Student: Which surface of the target does this minibinder cover?

Tutor: A patch of the DUF5675 domain-containing protein made mostly of loops, with a few helix and strand residues. All structures and outcomes here are computed, with no experiment behind them.

Student: The target is: MELFLLRRYHSLGTNGEIYHEGRPVVKTIELPWRCNLKSVSCIPEGSYPLGIRITEARGKHLEVMNVRNRSHILFHAGNEVFKDLRGCIAPVSHHVRPGVGSFSRDALAELEALVFPVLEGKGEVMLHVCDEEEW

The 83-residue starting binder is: MKKKTAEELEKQFKELAAEFERLLREGDVSAAEVVLKTMQHDIDEGKADPDGSFKELVKVYRKALREKQKELKALKKKKKKNQ

Co-folded model of the target and the binder:
Amino acid sequence: MELFLLRRYHSLGTNGEIYHEGRPVVKTIELPWRCNLKSVSCIPEGSYPLGIRITEARGKHLEVMNVRNRSHILFHAGNEVFKDLRGCIAPVSHHVRPGVGSFSRDALAELEALVFPVLEGKGEVMLHVCDEEEW
Amino acid sequence: MKKKTAEELEKQFKELAAEFERLLREGDVSAAEVVLKTMQHDIDEGKADPDGSFKELVKVYRKALREKQKELKALKKKKKKNQ
Repeated sequence: MELFLLRRYHSLGTNGEIYHEGRPVVKTIELPWRCNLKSVSCIPEGSYPLGIRITEARGKHLEVMNVRNRSHILFHAGNEVFKDLRGCIAPVSHHVRPGVGSFSRDALAELEALVFPVLEGKGEVMLHVCDEEEW
Repeated sequence: MKKKTAEELEKQFKELAAEFERLLREGDVSAAEVVLKTMQHDIDEGKADPDGSFKELVKVYRKALREKQKELKALKKKKKKNQ
């Protein structure tokens, strides 16, 4: 399975959309790009395998694996990047403004419904993170 | 990423400053700290501070953040004692 996250970079956040087979799946919000600085920046552009991470505190999550100098980069719910994210990706149903979205839990459920069956079936899922303007 | 003009960097810095002030007023010190670190990174890497006023503003914001963190920590200790 190949997923394409196409991003736009803003001062107060990074807004994107995930595509599968040329169809939109969910929108996203992430922190602004600041050279992969831990806890401040969104992750670099590139191609990453997705995995499953289970924790007692947060339960089952999609993990973005093999991110250079980063760990525990998850997809999880959040509507405001500075409040809710420290490098993770929040699916959202709508973009309200740069770094702010709405109905993140619903969007997360949609993404998980697409991806978890493939990973649990031992399939490979790749996330390709790209600048929309260079796509 | 495209290289930004001095005017674009100044506009970004002012937007981040407004966001920091909003988050600090809400008492979200964790979020405000992320914004402040973003501003500090831009000062360290950027050239959009010809008179040093942005650097001085970040010093003021850092002090305000520390004072807010101390205030909230003290309130948390008071609530524990009153239980």

On binder helix 2, Ser30 hydrogen-bonds to target Arg86, while Lys37 and Thr38 contact target Val40 and Arg34 respectively. Would S30D, K37W and T38W give a firmer hold?

Tutor: No, a far weaker predicted one, with no reliable placement. Two tryptophans may crowd the interface. The parent sequence, meaning the best so far, stays unchanged.

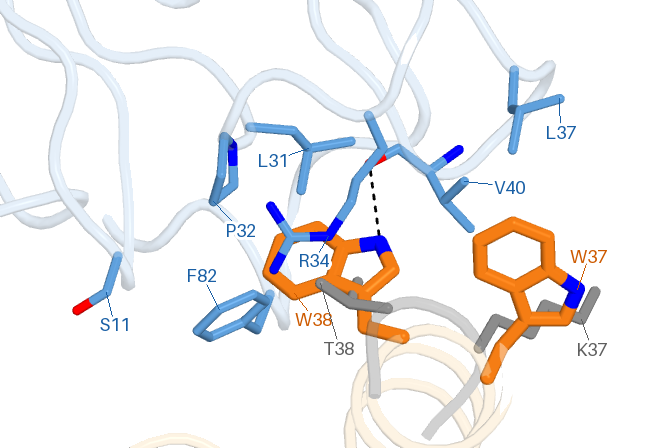
T38W and K37W near target Arg34 and Val40, with old side chains gray, new ones orange and target residues blue. These views use one predicted model apiece and draw its polar contacts as dashes; the text counts only contacts that most of the models share.

Student: Binder Glu15 hydrogen-bonds to target Ser11, Val34 meets target Phe82 and Arg86, and Lys37 meets target Val40. Up, down or flat for E15R, V34A and K37L?

Tutor: Predicted binding goes far down, and the binder's position is uncertain. Shrinking Val34 might cost nonpolar packing, but no change is isolated.

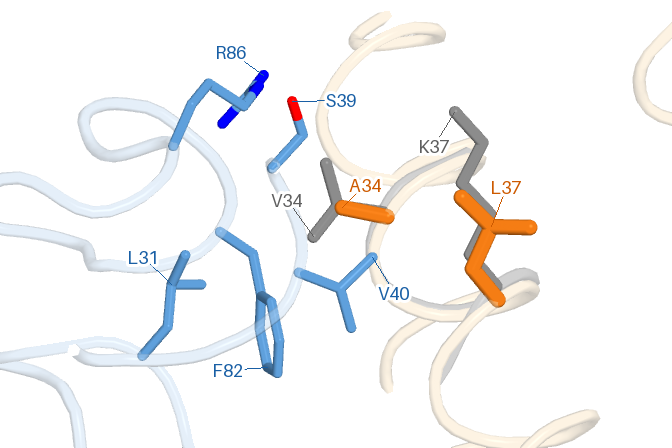
V34A and K37L overlaid on the parent pose, near target Val40 and Phe82.

Student: Binder Gln12 touches target Ser11, while Leu23 and, faintly, Asp28 touch target Lys83. Should Q12N, L23K and D28F go forward?

Tutor: No, they severely undermine modelled binding, leaving no trustworthy complex. Adding a lysine and removing an acid could make the binder repel target Lys83.

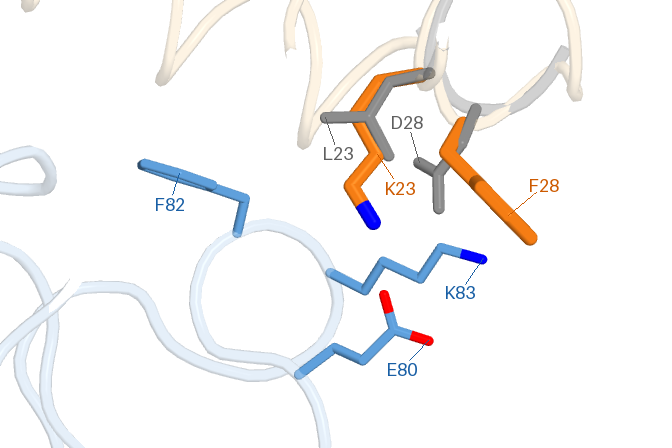
L23K and D28F overlaid on the parent pose, near target Lys83.

Student: Binder Thr38 rests against target Arg34. Would T38I hold the target more firmly?

Tutor: Yes, the prediction is firmer, and T38I joins the parent sequence. Ile38 contacts target Pro32, Arg34, Val40 and Phe82, and binder Val34 now reaches target Val40. This largely nonpolar spot probably prefers hydrocarbon to threonine's hydroxyl.

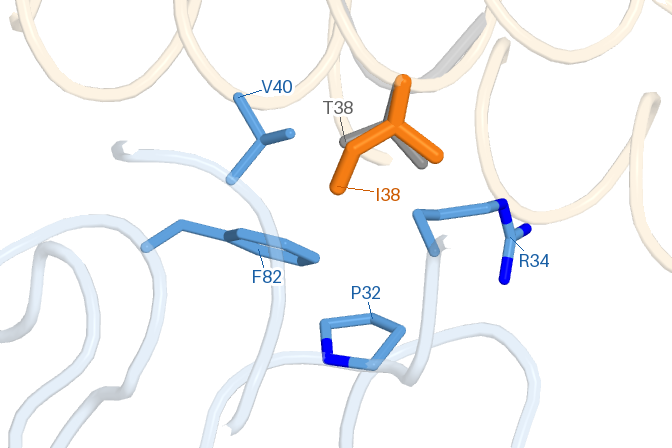
T38I among target Pro32, Arg34, Val40 and Phe82.

Student: Binder Glu19 touches target Leu12 and Phe82, His41 touches target Arg34 and Leu37, and Asp42 salt-bridges to that arginine. Which way do E19Q, H41Q and D42N move binding?

Tutor: Sharply down in the prediction, with no dependable pose. Neutralizing two acids may weaken attraction to this basic patch, though losing histidine's packing could also matter.

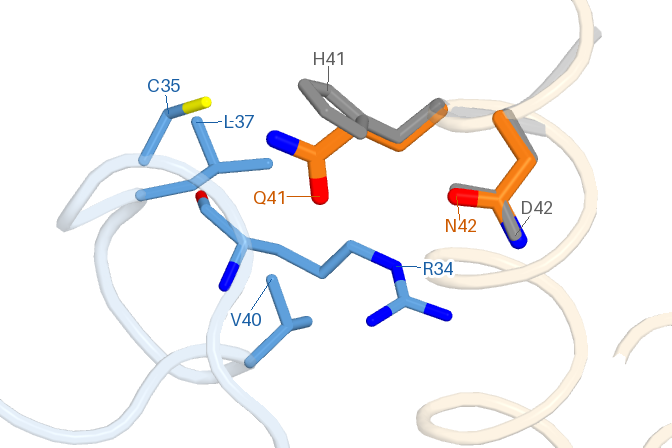
H41Q and D42N overlaid on the parent pose, near target Arg34 and Leu37.

Student: Binder Ser30 hydrogen-bonds to target Arg86. Is S30A worth including?

Tutor: It is optional, since predicted binding is about the same, and serine stays. Alanine only grazes Arg86, so the hydrogen bond seems dispensable.

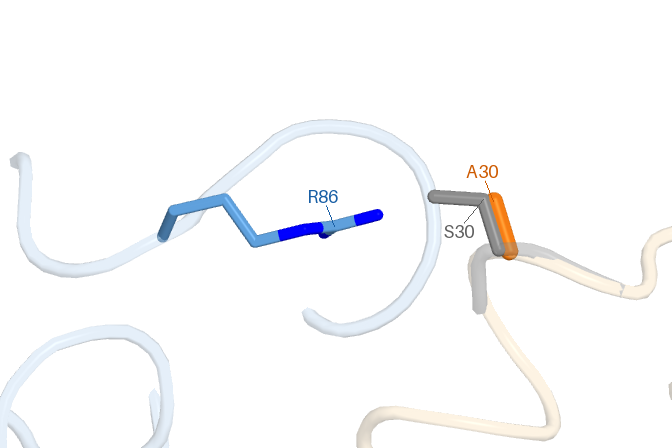
S30A beside target Arg86.

Student: Binder Lys4 has no steady contact, Val34 meets target Val40 and Arg86, and Asp42 pairs with target Arg34. Would K4L, V34L and D42V tighten the hold?

Tutor: Yes, as modelled, and all three enter the parent sequence. Leu34 keeps valine's partners and adds target Leu31 and Phe82. Leu4 has no steady partner, and Val42 just brushes target Arg34, which gains hydrogen bonds from binder Gln12 and His41. Leucine's longer reach is a plausible cause, but it is not tested alone.

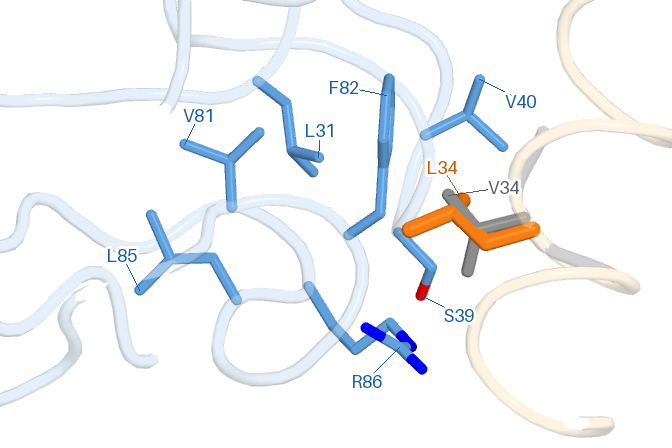
V34L among target Leu31, Val40, Phe82 and Arg86.

Student: Binder Leu16 lies against target Leu12, while Asp28 and Val42 skim target Lys83 and Arg34 respectively. Up, down or flat for L16S, D28V and V42Y?

Tutor: Far down, by prediction, and no clear arrangement emerges. Serine may be too small and polar for target Leu12, or tyrosine too bulky.

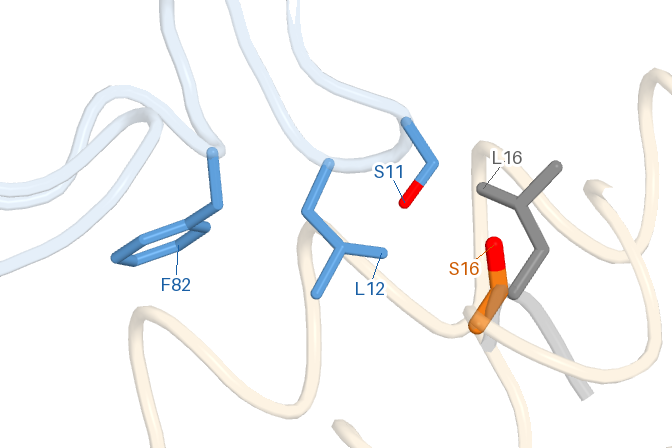
L16S near target Ser11, Leu12 and Phe82.

Student: Should S30D alone go in, replacing the binder's hydrogen-bond partner for target Arg86?

Tutor: Computed binding hardly moves, so it is optional and not kept. Aspartate makes little contact with Arg86 despite their opposite charges. This suggests the tryptophans cause the first variant's loss.

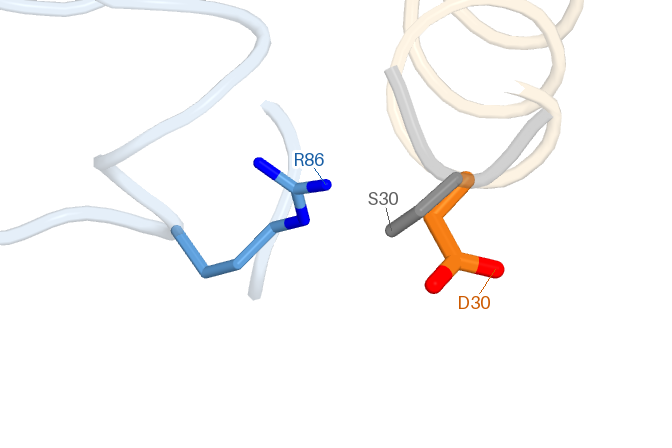
S30D beside target Arg86.

Student: Binder Leu16 and Glu19 contact target Leu12, Glu19 also meets target Phe82, and Glu26 salt-bridges to target Lys83. Would L16E, E19G and E26R grip more firmly?

Tutor: No, the expected grip is much weaker, with no settled pose. Possible causes are charge at a nonpolar contact, glycine loosening helix 1, and arginine repelling target Lys83.

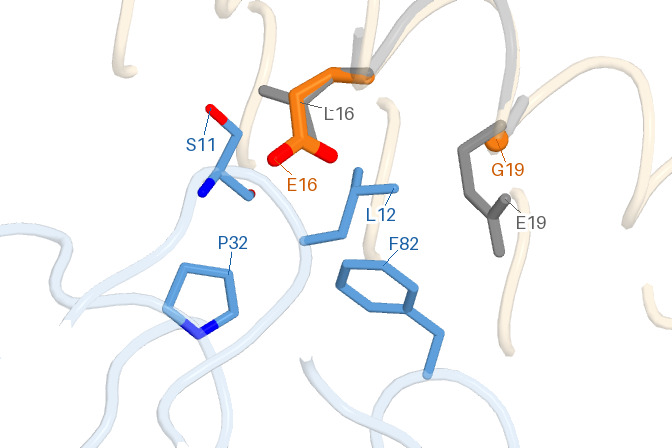
L16E and E19G overlaid on the parent pose, near target Leu12 and Phe82.

Student: Binder Ile38 touches target Pro32, Arg34, Val40 and Phe82. How does I38A affect binding?

Tutor: The prediction is flat, and isoleucine stays. Alanine touches only Arg34, while binder Lys2 gains a salt bridge to target Glu133. Being nonpolar may matter more than size here, at least with binder Leu34 nearby.

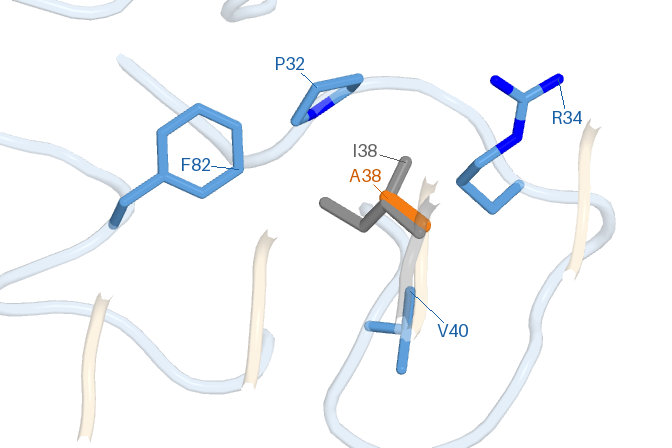
I38A among target Pro32, Arg34, Val40 and Phe82.

Student: Binder Glu15 hydrogen-bonds to target Ser11, Arg22 sits near target Lys83 and Arg97, and Lys59 on helix 3 has no steady contact. Should E15A, R22K and K59E go forward?

Tutor: Yes, they boost predicted binding and join the parent sequence. Ala15 meets target Leu12, Lys22 stays near Arg97 but not Lys83, and Glu59 remains unengaged. Binder Gln12 gains a hydrogen bond to target Ser11's backbone, while Glu19, Lys37 and Ile38 lose some packing. Less repulsion or the new nonpolar contact could explain the gain.

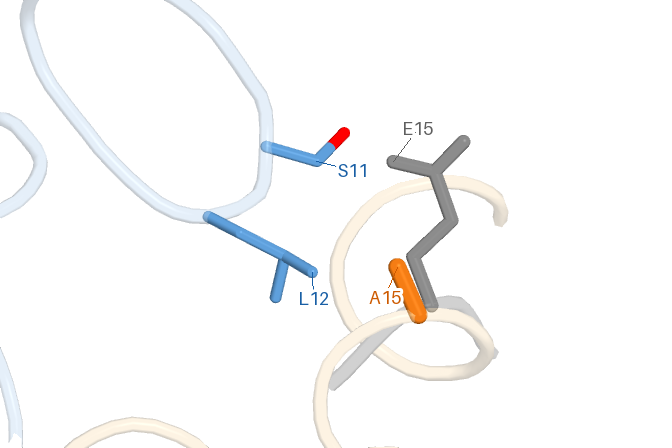
E15A beside target Ser11 and Leu12.

Student: Binder Leu16, Ser30 and Val35 contact target Leu12, Arg86 and Phe82 respectively. Would L16F, S30D and V35D hold on better?

Tutor: No, far worse in the model, which cannot place the binder reliably. Since S30D alone is neutral in an earlier parent, suspicion falls on aspartate against target Phe82, or on Phe16's bulk.

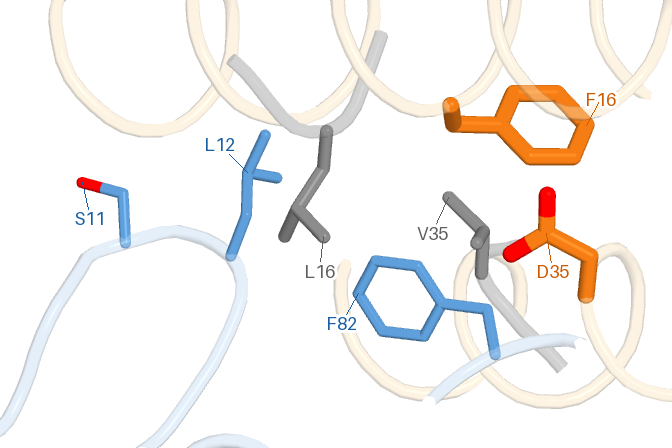
V35D and L16F overlaid on the parent pose, near target Leu12 and Phe82.

Student: Binder Lys37 now only skims target Val40. Up, down or flat for K37Y?

Tutor: Predicted binding falls steeply. Tyrosine packs against Val40 and binder Glu19 regains target Leu12, while binder Gln12 loses its bond to target Ser11's backbone. These contacts do not explain so large a drop.

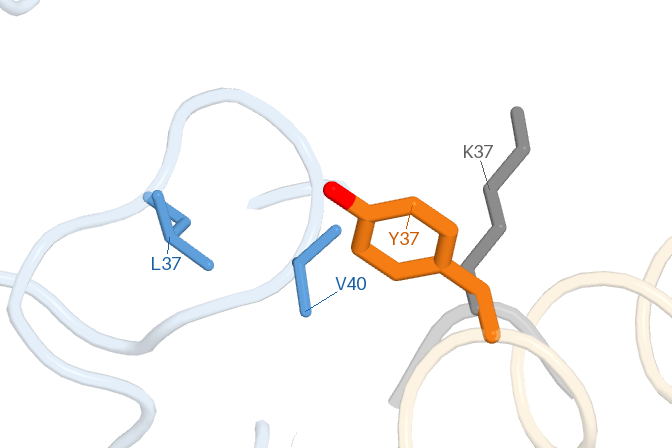
K37Y near target Leu37 and Val40.

Student: Binder Leu16 leans on target Leu12. Does L16V merit inclusion?

Tutor: It is optional, as modelled binding seems unaffected, and leucine stays. Valine keeps the contact, and binder Lys37 and Ile38 regain target Val40 and Pro32. A smaller aliphatic side chain apparently suffices.

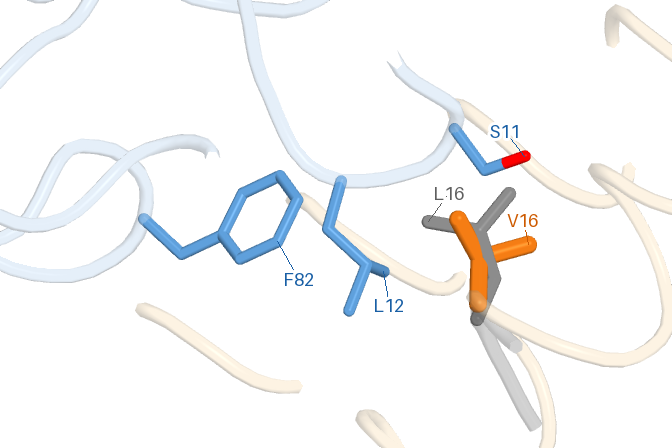
L16V near target Ser11, Leu12 and Phe82.

Student: Binder Leu4 grazes target Arg34, Glu45 salt-bridges to it, and Ser30 hydrogen-bonds to target Arg86. Would L4Q, S30Q and E45W strengthen the hold?

Tutor: No, the computed hold is far weaker. The glutamines only brush those arginines, and Trp45 lies against target Cys35. Losing the salt bridge is a plausible cause, though not isolated.

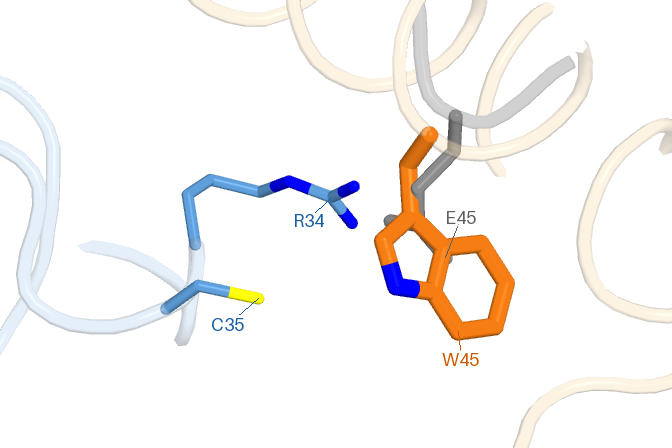
E45W near target Arg34 and Cys35.

Student: Binder Ala15 and Leu16 contact target Leu12, and Lys37 lightly touches target Val40. Which way does binding go with A15N, L16E and K37R?

Tutor: Far down in the prediction, without a credible pose. Polar side chains probably make poor partners for target Leu12.

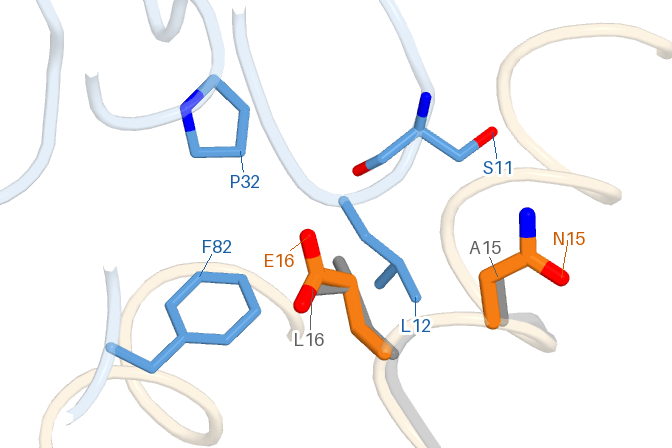
L16E and A15N overlaid on the parent pose, near target Ser11 and Leu12.

Student: Binder Ala31, Leu34 and Ile38 all contact target Phe82, the latter two also meeting target Val40. Should A31I, L34E and I38V be adopted?

Tutor: No, expected binding suffers greatly, and the placement is unresolved. Glutamate may bury a charge among nonpolar residues, and Ile31 may lack room.

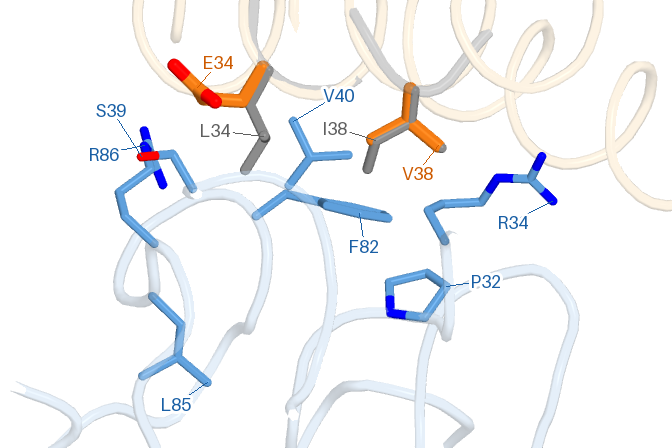
L34E and I38V overlaid on the parent pose, near target Val40 and Phe82.

Student: Which design is best overall?

Tutor: The one carrying K4L, E15A, R22K, V34L, T38I, D42V and K59E, whose predicted interface is confident and far better than the start's: MKKLTAEELEKQFKALAAEFEKLLREGDVSAAELVLKIMQHVIDEGKADPDGSFKELVEVYRKALREKQKELKALKKKKKKNQ

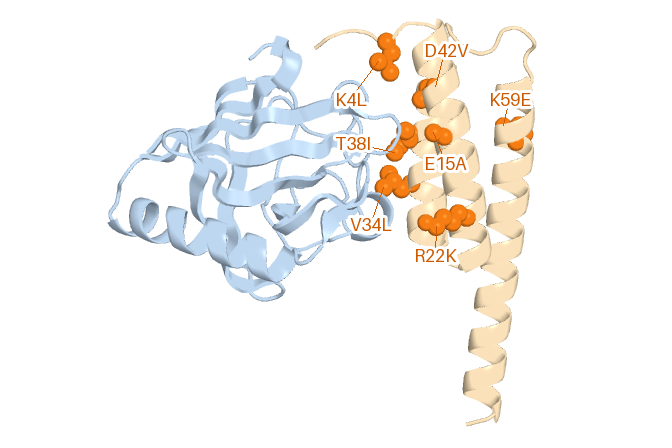
The final complex, with target pale blue, binder pale orange and changed side chains as orange spheres.

Student: What does this target want from a binder?

Tutor: The predictions favor nonpolar side chains at binder positions 31, 34, 35 and 38 around target Phe82 and Val40, with isoleucine or alanine serving at 38. Against target Leu12, they favor alanine at 15 and leucine or valine at 16. Around that core, binder Gln12 and His41 hydrogen-bond to target Arg34, Glu45 salt-bridges to it, and Glu26 pairs with target Lys83. Binder position 30 accepts serine, alanine or aspartate.

They disfavor tyrosine at binder position 37. Less certainly, because those changes come in groups, they argue against polar or charged residues at 16, 34 and 35, against losing the acids at 26 and 45, and against adding positive charge near target Lys83.